Biochemist: The target is the bacterial small ribosomal subunit protein bS16: MAVKIRLQRYGSKKRPFYRLVAADSRNKRDGRYLEIIGTYNPLTEPATVKIDEDKAQRWLAEGAQVTDTVKNLFKNAGITKKVN

The starting binder is a nanobody, numbered sequentially along its chain: QVQLQESGGGLVQAGGSLRLSCAASGHTSRISAMGWFRQAPGKEREFVGAILRSNGRTSYADSVKDRFTISRDNAKNTVYLEMNNLKPEDTAVYYCAADTGIILGAGIPSAWAYWGQGTQVTVSS

Here is the predicted structure of the unmutated complex.
């Protein structure tokens, strides 16, 4: 099973809110996910991101891929894949 | 359990400077983010700025970004807010906040788990 860490849209049309999720990369965009890792609120200035680092590191250690958007979020948060 | 205690508030004339401190105690090794909020009378608590433990990255509200600086002393588990060129509209109770998750951006108050009791800053014209 290949896992991808991605943003998943959550909330209403007028008030978008995102979850940072680990999901099976083979799933279509149907809302399914394996675990919630964090949140992204684009409506604040600046946008607000909250990340559970322990969860993020665990999925990275298991070989999860990240989308380009998530890669940038992890860089800004100081999250890098740990070797060991 | 994390406890936060602010200090350094007071009365200052417009154009002046103050430095606030926030000392964290308890299970501080699990803190990933610390920040500052403020609340003026009759207003909602608003974001001022924050700093991350992991990489020292700071963020600030637009209204303060050229005048305020956040720094951290990791050895003392203390975060500072250096406020320069203070204006009467900076008058507020300033609150320290902390969380065990990594928080980037302005952050709404509900995103933060731990709060201090606040310190009053009054800027006279």
């Amino acid at each position: 099973m290949a896992v991808k860490i991605r943003l998943q849209r959550y909330g209403s049309k007028k008030r978008p809110f995102y979850r940072l999720v680990a999901a099976d990369s083979r799933n279509k965009r149907d809302g399914r996910y394996l675990e919630i890792i964090g949140t992204y609120n684009p409506l604040t200035e600046p946008a607000t991101v909250k990340i559970d680092e322990d969860k993020a590191q665990r999925w990275l250690a298991e070989g999860a891929q990240v989308t380009d958007t998530v890669k940038n979020l992890f860089k800004n948060a100081g999250i890098t894949k740990k070797v060991n | 359990q994390v406890q936060l205690q602010e200090s350094g508030g007071g009365l200052v004339q417009a154009g002046g400077s103050l430095r606030l401190s926030c000392a964290a105690s308890g299970h501080t090794s699990r803190i990933s983010a610390m920040g500052w909020f403020r609340q003026a009378p009759g207003k909602e608590r608003e974001f001022v700025g924050a700093i991350l433990r992991s990489n020292g990255r700071t963020s600030y509200a637009d209204s303060v970004k050229d005048r305020f600086t956040i720094s951290r002393d990791n050895a003392k588990n203390t975060v500072y807010l250096e406020m320069n060129n203070l204006k009467p509209e900076d008058t507020a109770v300033y609150y320290c906040a902390a969380d065990t998750g990594i928080i980037l951006g302005a952050g709404i108050p509900s995103a933060w788990a731990y709060w201090g009791q606040g310190t009053q800053v009054t800027v006279s014209s």

Where do they meet?

Structural biologist: The nanobody's CDR3 pairs with the target's strand at Thr48 to Ile51 and reaches the loop at Thr44 to Ala47. CDR2 sits near the target's helical Asn76 and Ala77. All structures and binding outcomes here are predictions from modelled complexes, not measurements.

Biochemist: What does L52F+I102S+G105F do to the nanobody?

Structural biologist: Predicted binding is greatly reduced, with no reliable pose. In the parent, Leu52 rests on target Ala77, Ile102 against target Glu53, Ala77 and Ile79, and Gly105 skims the target's loop. Lost packing or added bulk could be responsible.

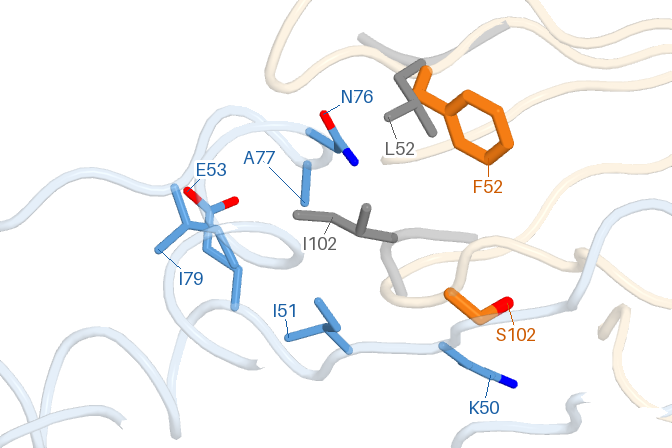
I102S and L52F overlaid on the parent's pose near target Glu53, Ala77 and Ile79, with old side chains gray, new ones orange and target residues blue. These views use one predicted model apiece and draw its polar contacts as dashes; the text goes by what most predictions agree on, which may be fewer bonds.

Biochemist: And I102H alone?

Structural biologist: The modelled interaction gets weaker, and the pose becomes uncertain. A polar ring probably suits the patch at target Ala77 and Ile79 less well than isoleucine does.

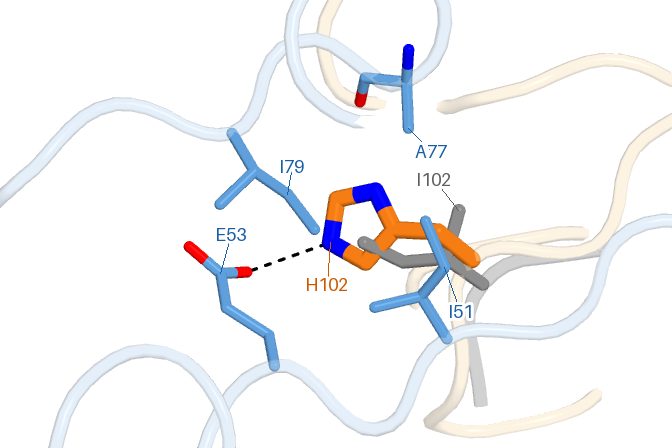
I102H beside target Ile51, Glu53, Ala77 and Ile79.

Biochemist: What about L104I+I108V?

Structural biologist: It is expected to be a much stronger binder and becomes the parent. Ile104 keeps the backbone hydrogen bond to target Val49 and adds packing against Val49 and Leu73. Val108 touches target Pro46 and Thr48 as well as Thr44. CDR2 trades several contacts at target Asn76 and Ala77 for a hydrogen bond to Glu53. Closer hydrophobic fit may explain the gain, though neither substitution is isolated.

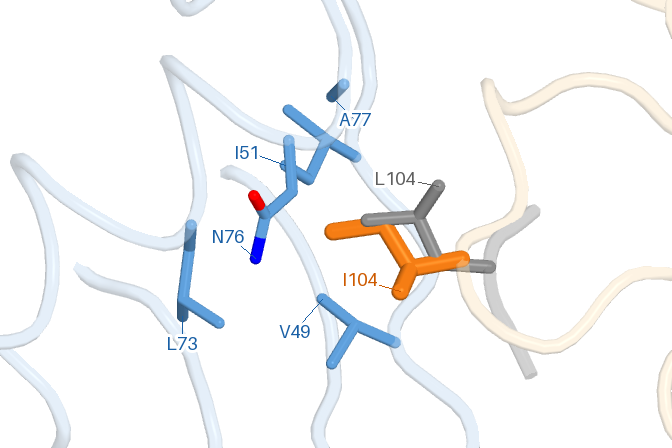
L104I among target Val49, Leu73, Asn76 and Ala77.

Biochemist: How does I104S fare?

Structural biologist: The predicted effect is strongly negative, leaving no dependable pose. Serine is presumably too small and polar to cover target Val49, Leu73 and Ala77 as isoleucine does.

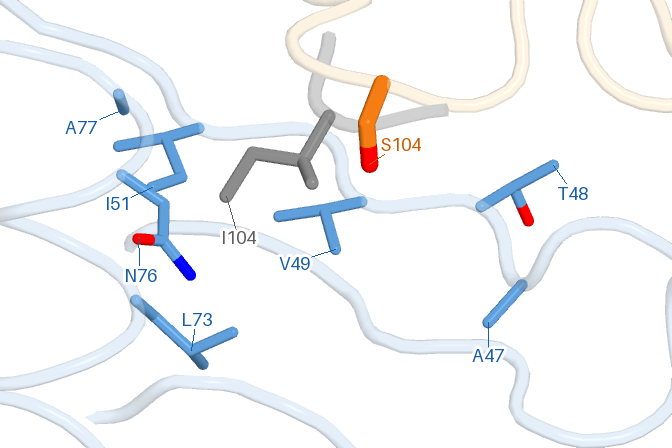
I104S with target Val49, Leu73 and Ala77.

Biochemist: And L52W+I103F+G105W?

Structural biologist: It is far inferior by the score, and its placement is unresolved. Ile103 normally lies against target Lys50, while Leu52 and Gly105 only graze the target. Three aromatic rings may crowd the interface.

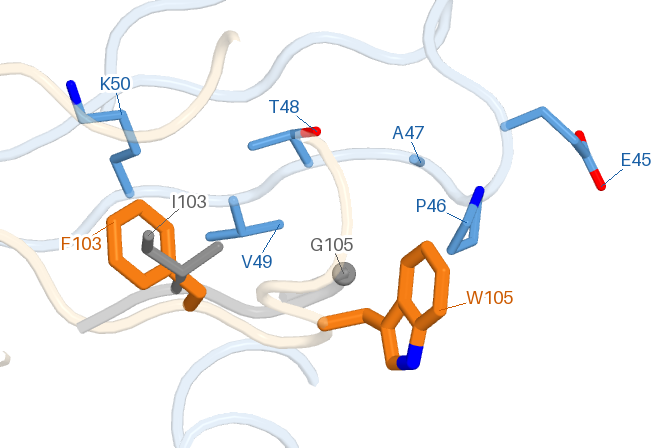
I103F and G105W along target Glu45 to Lys50.

Biochemist: What happens with I104F?

Structural biologist: The modelled interaction gets much weaker. Phe104 keeps the backbone bond to target Val49 but misses Leu73, and the binder's Val108 leaves target Pro46 and Thr48. The ring seems to shift CDR3, so being hydrophobic is not enough here.

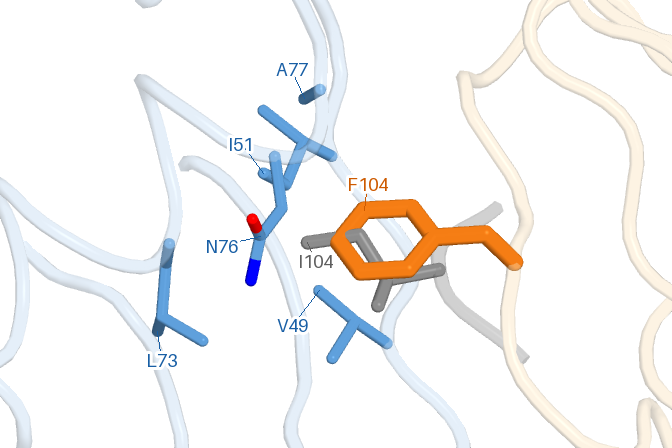
I104F near target Val49, Leu73, Asn76 and Ala77.

Biochemist: What about S54G+G105D+A111N?

Structural biologist: Predicted binding is sharply reduced, without a trustworthy pose. Gly54 cannot make serine's side-chain hydrogen bond to target Glu53, Asn111 replaces a methyl resting on target Thr48, and Asp105 brings charge beside the target's loop. Any could contribute.

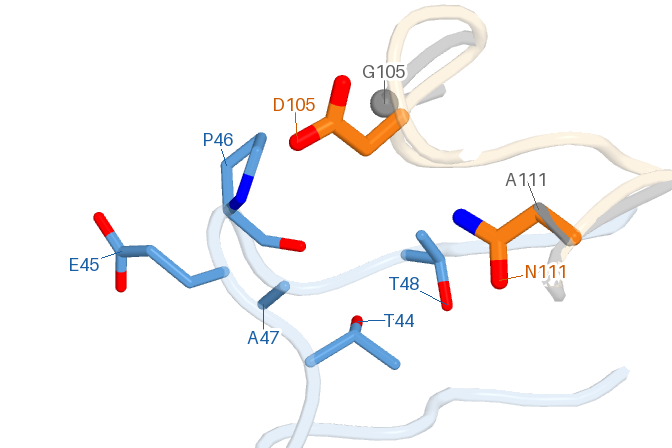
A111N and G105D overlaid on the parent's pose, by target Thr44 to Thr48.

Biochemist: And L52M+S54R+D99I?

Structural biologist: A much weaker binder is expected, and no clear pose emerges. Isoleucine cannot form Asp99's salt bridge to target Lys50, a plausible cost. However, the binder's Ser54, bonded to target Glu53, and its lightly engaged Leu52 change too.

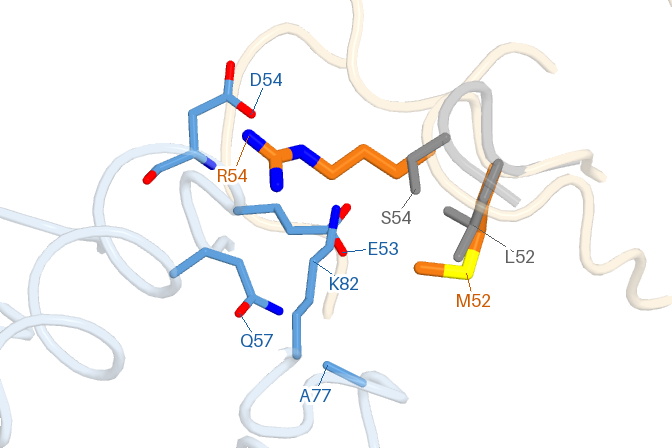
S54R and L52M overlaid on the parent's pose, near target Glu53, Asp54 and Ala77.

Biochemist: What does G101N do?

Structural biologist: Predicted binding is essentially unchanged, so the parent stays. Glycine only brushes target Ile51, whereas asparagine lies against Lys50 and Ile51 and hydrogen-bonds to the Asp52 backbone. Packing lost at target Leu73, Pro46 and Thr48 may cancel that gain.

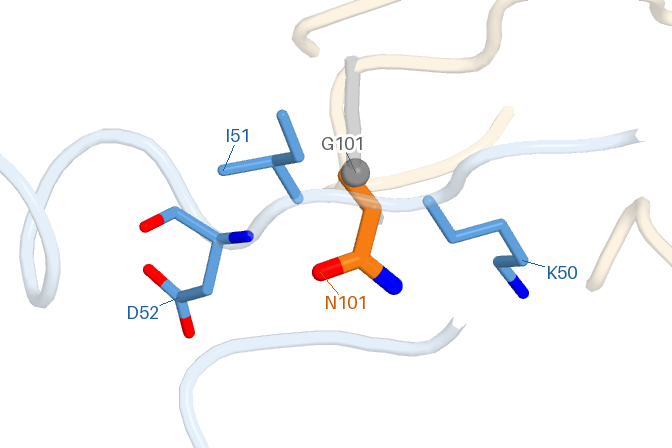
G101N beside target Lys50, Ile51 and Asp52.

Biochemist: How about L52W+S54E+I103L?

Structural biologist: The predicted effect is heavily negative, and the pose is in doubt. Glu54 puts an acid where serine bonds to target Glu53, suggesting repulsion. The bulk of Trp52, or Leu103's different shape against target Lys50, could also matter.

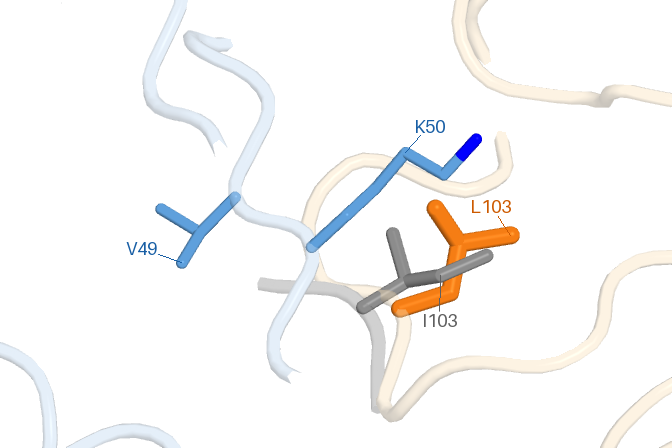
I103L next to target Val49 and Lys50.

Biochemist: And G101Y+I103W?

Structural biologist: By the score, it is greatly inferior. Tyr101 lies on target Lys50, Ile51 and Asp52, and Trp103 adds target Thr48 to its Lys50 contact. Yet the binder's Val108 loses Thr44, Pro46 and Thr48 on the target, so the rings may pry that part of CDR3 away.

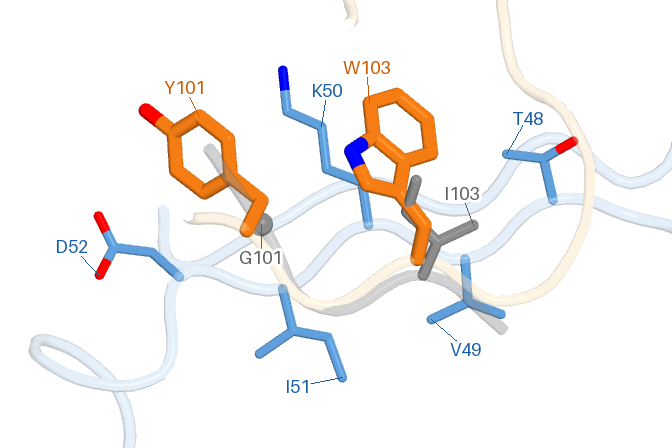
I103W and G101Y along target Thr48 to Asp52.

Biochemist: What about G105Y by itself?

Structural biologist: The modelled interaction gets far weaker, with no settled pose. Gly105 skims target Pro46, Ala47 and Thr48. There may be no room for a ring, or CDR3 may need glycine's backbone flexibility.

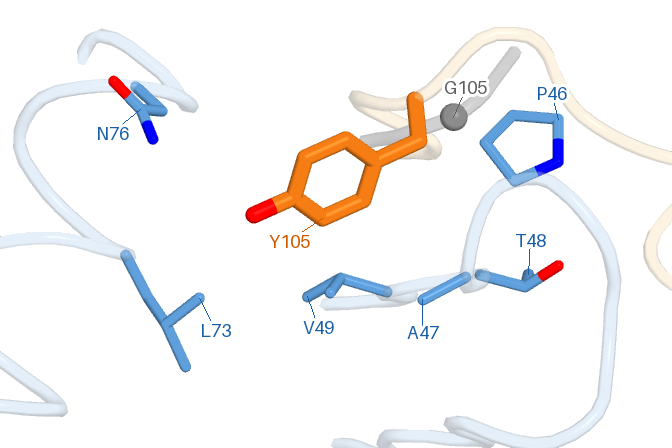
G105Y near target Pro46, Ala47 and Thr48.

Biochemist: And G101H?

Structural biologist: Predicted binding is improved, making this the parent. Histidine extends glycine's faint contact into packing on target Lys50, Ile51 and Asp52. Unlike the asparagine and tyrosine variants, it gives up no contacts elsewhere, which probably explains its advantage.

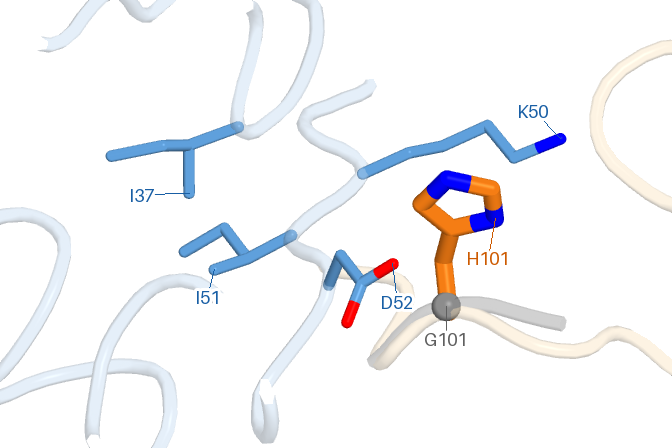
G101H against target Lys50, Ile51 and Asp52.

Biochemist: What comes of D99A+I103P+S110D?

Structural biologist: It is expected to be a far weaker binder, with no credible pose. Ala99 cannot form the salt bridge to target Lys50, and proline may distort the paired backbone where Ile103 meets that lysine. Asp110 adds charge where serine grazes target Thr44. Their effects cannot be separated.

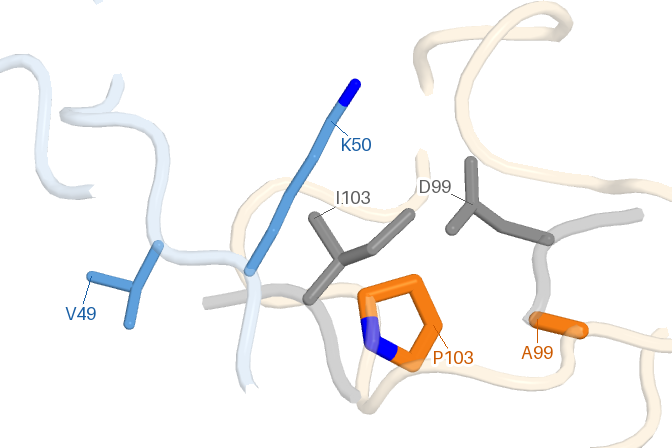
I103P and D99A by target Val49 and Lys50.

Biochemist: And H101W+I103W+G105P?

Structural biologist: Predicted binding is severely reduced, and the pose is unreliable. Two tryptophans replace side chains that both rest on target Lys50, while proline stiffens a flexible position. Crowding and backbone strain are both plausible.

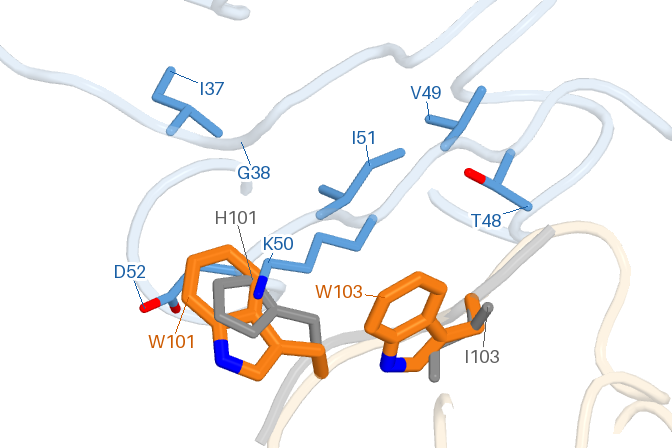
H101W and I103W along target Thr48 to Asp52.

Biochemist: How does S54G+I102F+I104L compare?

Structural biologist: The predicted effect is negative. Phe102 keeps the backbone bond to target Ile51 but loses Ile79, which may be the cost. Leu104 touches the same residues as isoleucine does in this parent. New links, from the binder's Gly54 backbone to target Glu53 and its Arg53 to target Asp54, apparently fail to compensate.

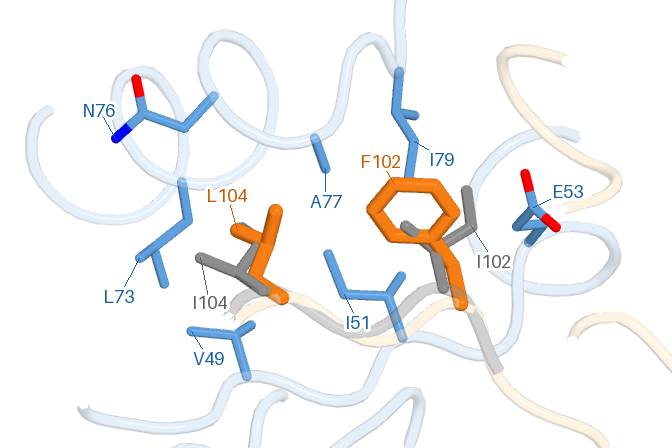
I104L and I102F near target Val49, Ile51, Ala77 and Ile79.

Biochemist: What about G56S+I104L?

Structural biologist: The modelled interaction gets weaker. Position 56 makes no lasting contact either way, and Leu104 keeps isoleucine's partners. The binder's Val108 does lose target Pro46 and Thr48, perhaps outweighing CDR2's regained contacts with target Asn76 and Ala77.

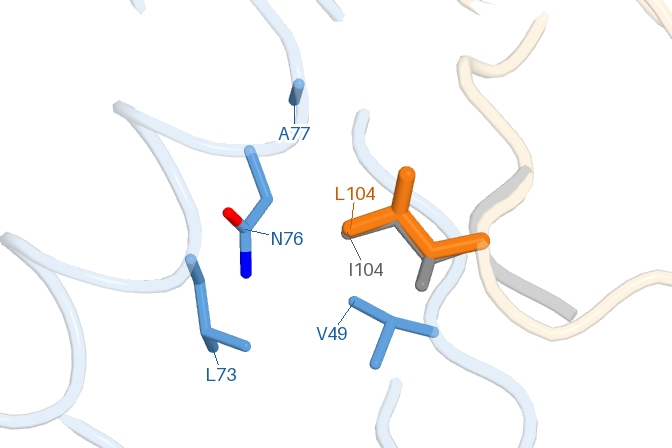
I104L beside target Val49, Leu73, Asn76 and Ala77.

Biochemist: And L52R+I104L+G107T?

Structural biologist: This variant is superior by the score and is carried forward. Leu52 has no stable contact in the parent, whereas Arg52 forms a salt bridge with target Glu53 and hydrogen bonds to the Ala77 and Gly78 backbone. Leu104 keeps the same partners, and Thr107 just brushes target Pro46. The binder's Ile102 and Ile103 lose packing on target Ala77 and Lys50, respectively. Arginine is the likeliest source of the gain, though it is not isolated.

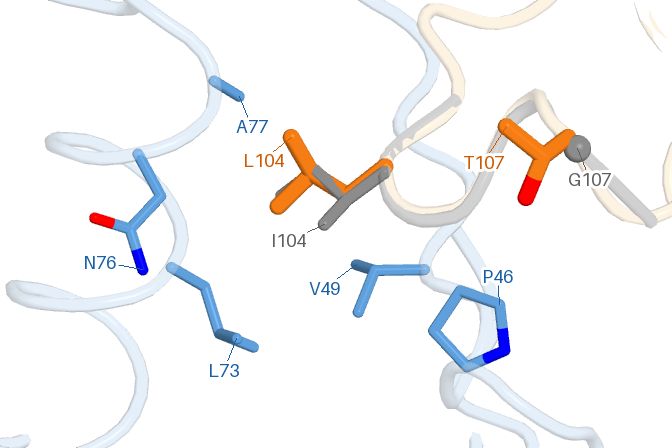
I104L and G107T with target Pro46, Val49, Asn76 and Ala77.

Biochemist: Which design is best overall?

Structural biologist: That last variant, with this sequence: QVQLQESGGGLVQAGGSLRLSCAASGHTSRISAMGWFRQAPGKEREFVGAIRRSNGRTSYADSVKDRFTISRDNAKNTVYLEMNNLKPEDTAVYYCAADTHIILGATVPSAWAYWGQGTQVTVSS

It carries L52R+G101H+G107T+I108V relative to the start, with position 104 back to leucine. Its modelled interface is confident, and predicted binding is greatly improved.

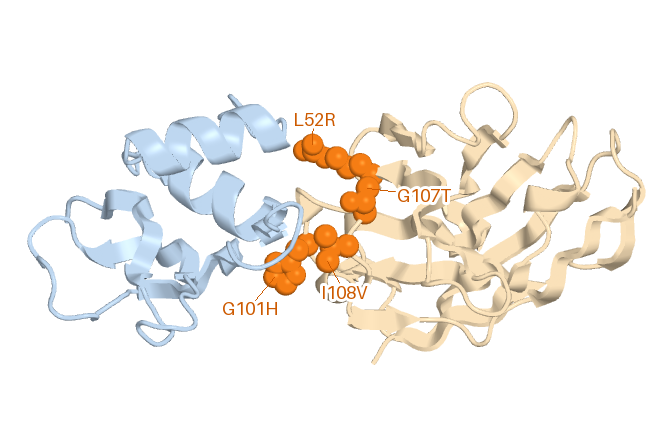
The final complex, with the target pale blue, the binder pale orange and side chains that differ from the start as orange spheres.

Biochemist: So what does this target want from a binder?

Structural biologist: The predictions favor a CDR3 whose residues 102 and 104 pair by their backbones with target Ile51 and Val49. They favor aliphatic side chains there: isoleucine at 102, and isoleucine or leucine at 104. Around target Lys50, they favor the binder's Asp99 for a salt bridge and His101 for packing. Small hydrophobic residues, the binder's Val108 and Ala111, suit the surface from target Thr44 to Thr48. In CDR2, Arg52 and Ser54 supply polar partners for target Glu53.

The predictions argue against histidine at binder position 102, serine or phenylalanine at 104, and tyrosine in place of Gly105. Other replacements of Gly105, rings or proline at 103, an acid at 54 and loss of Asp99 also look unfavorable, though those appear only in combinations.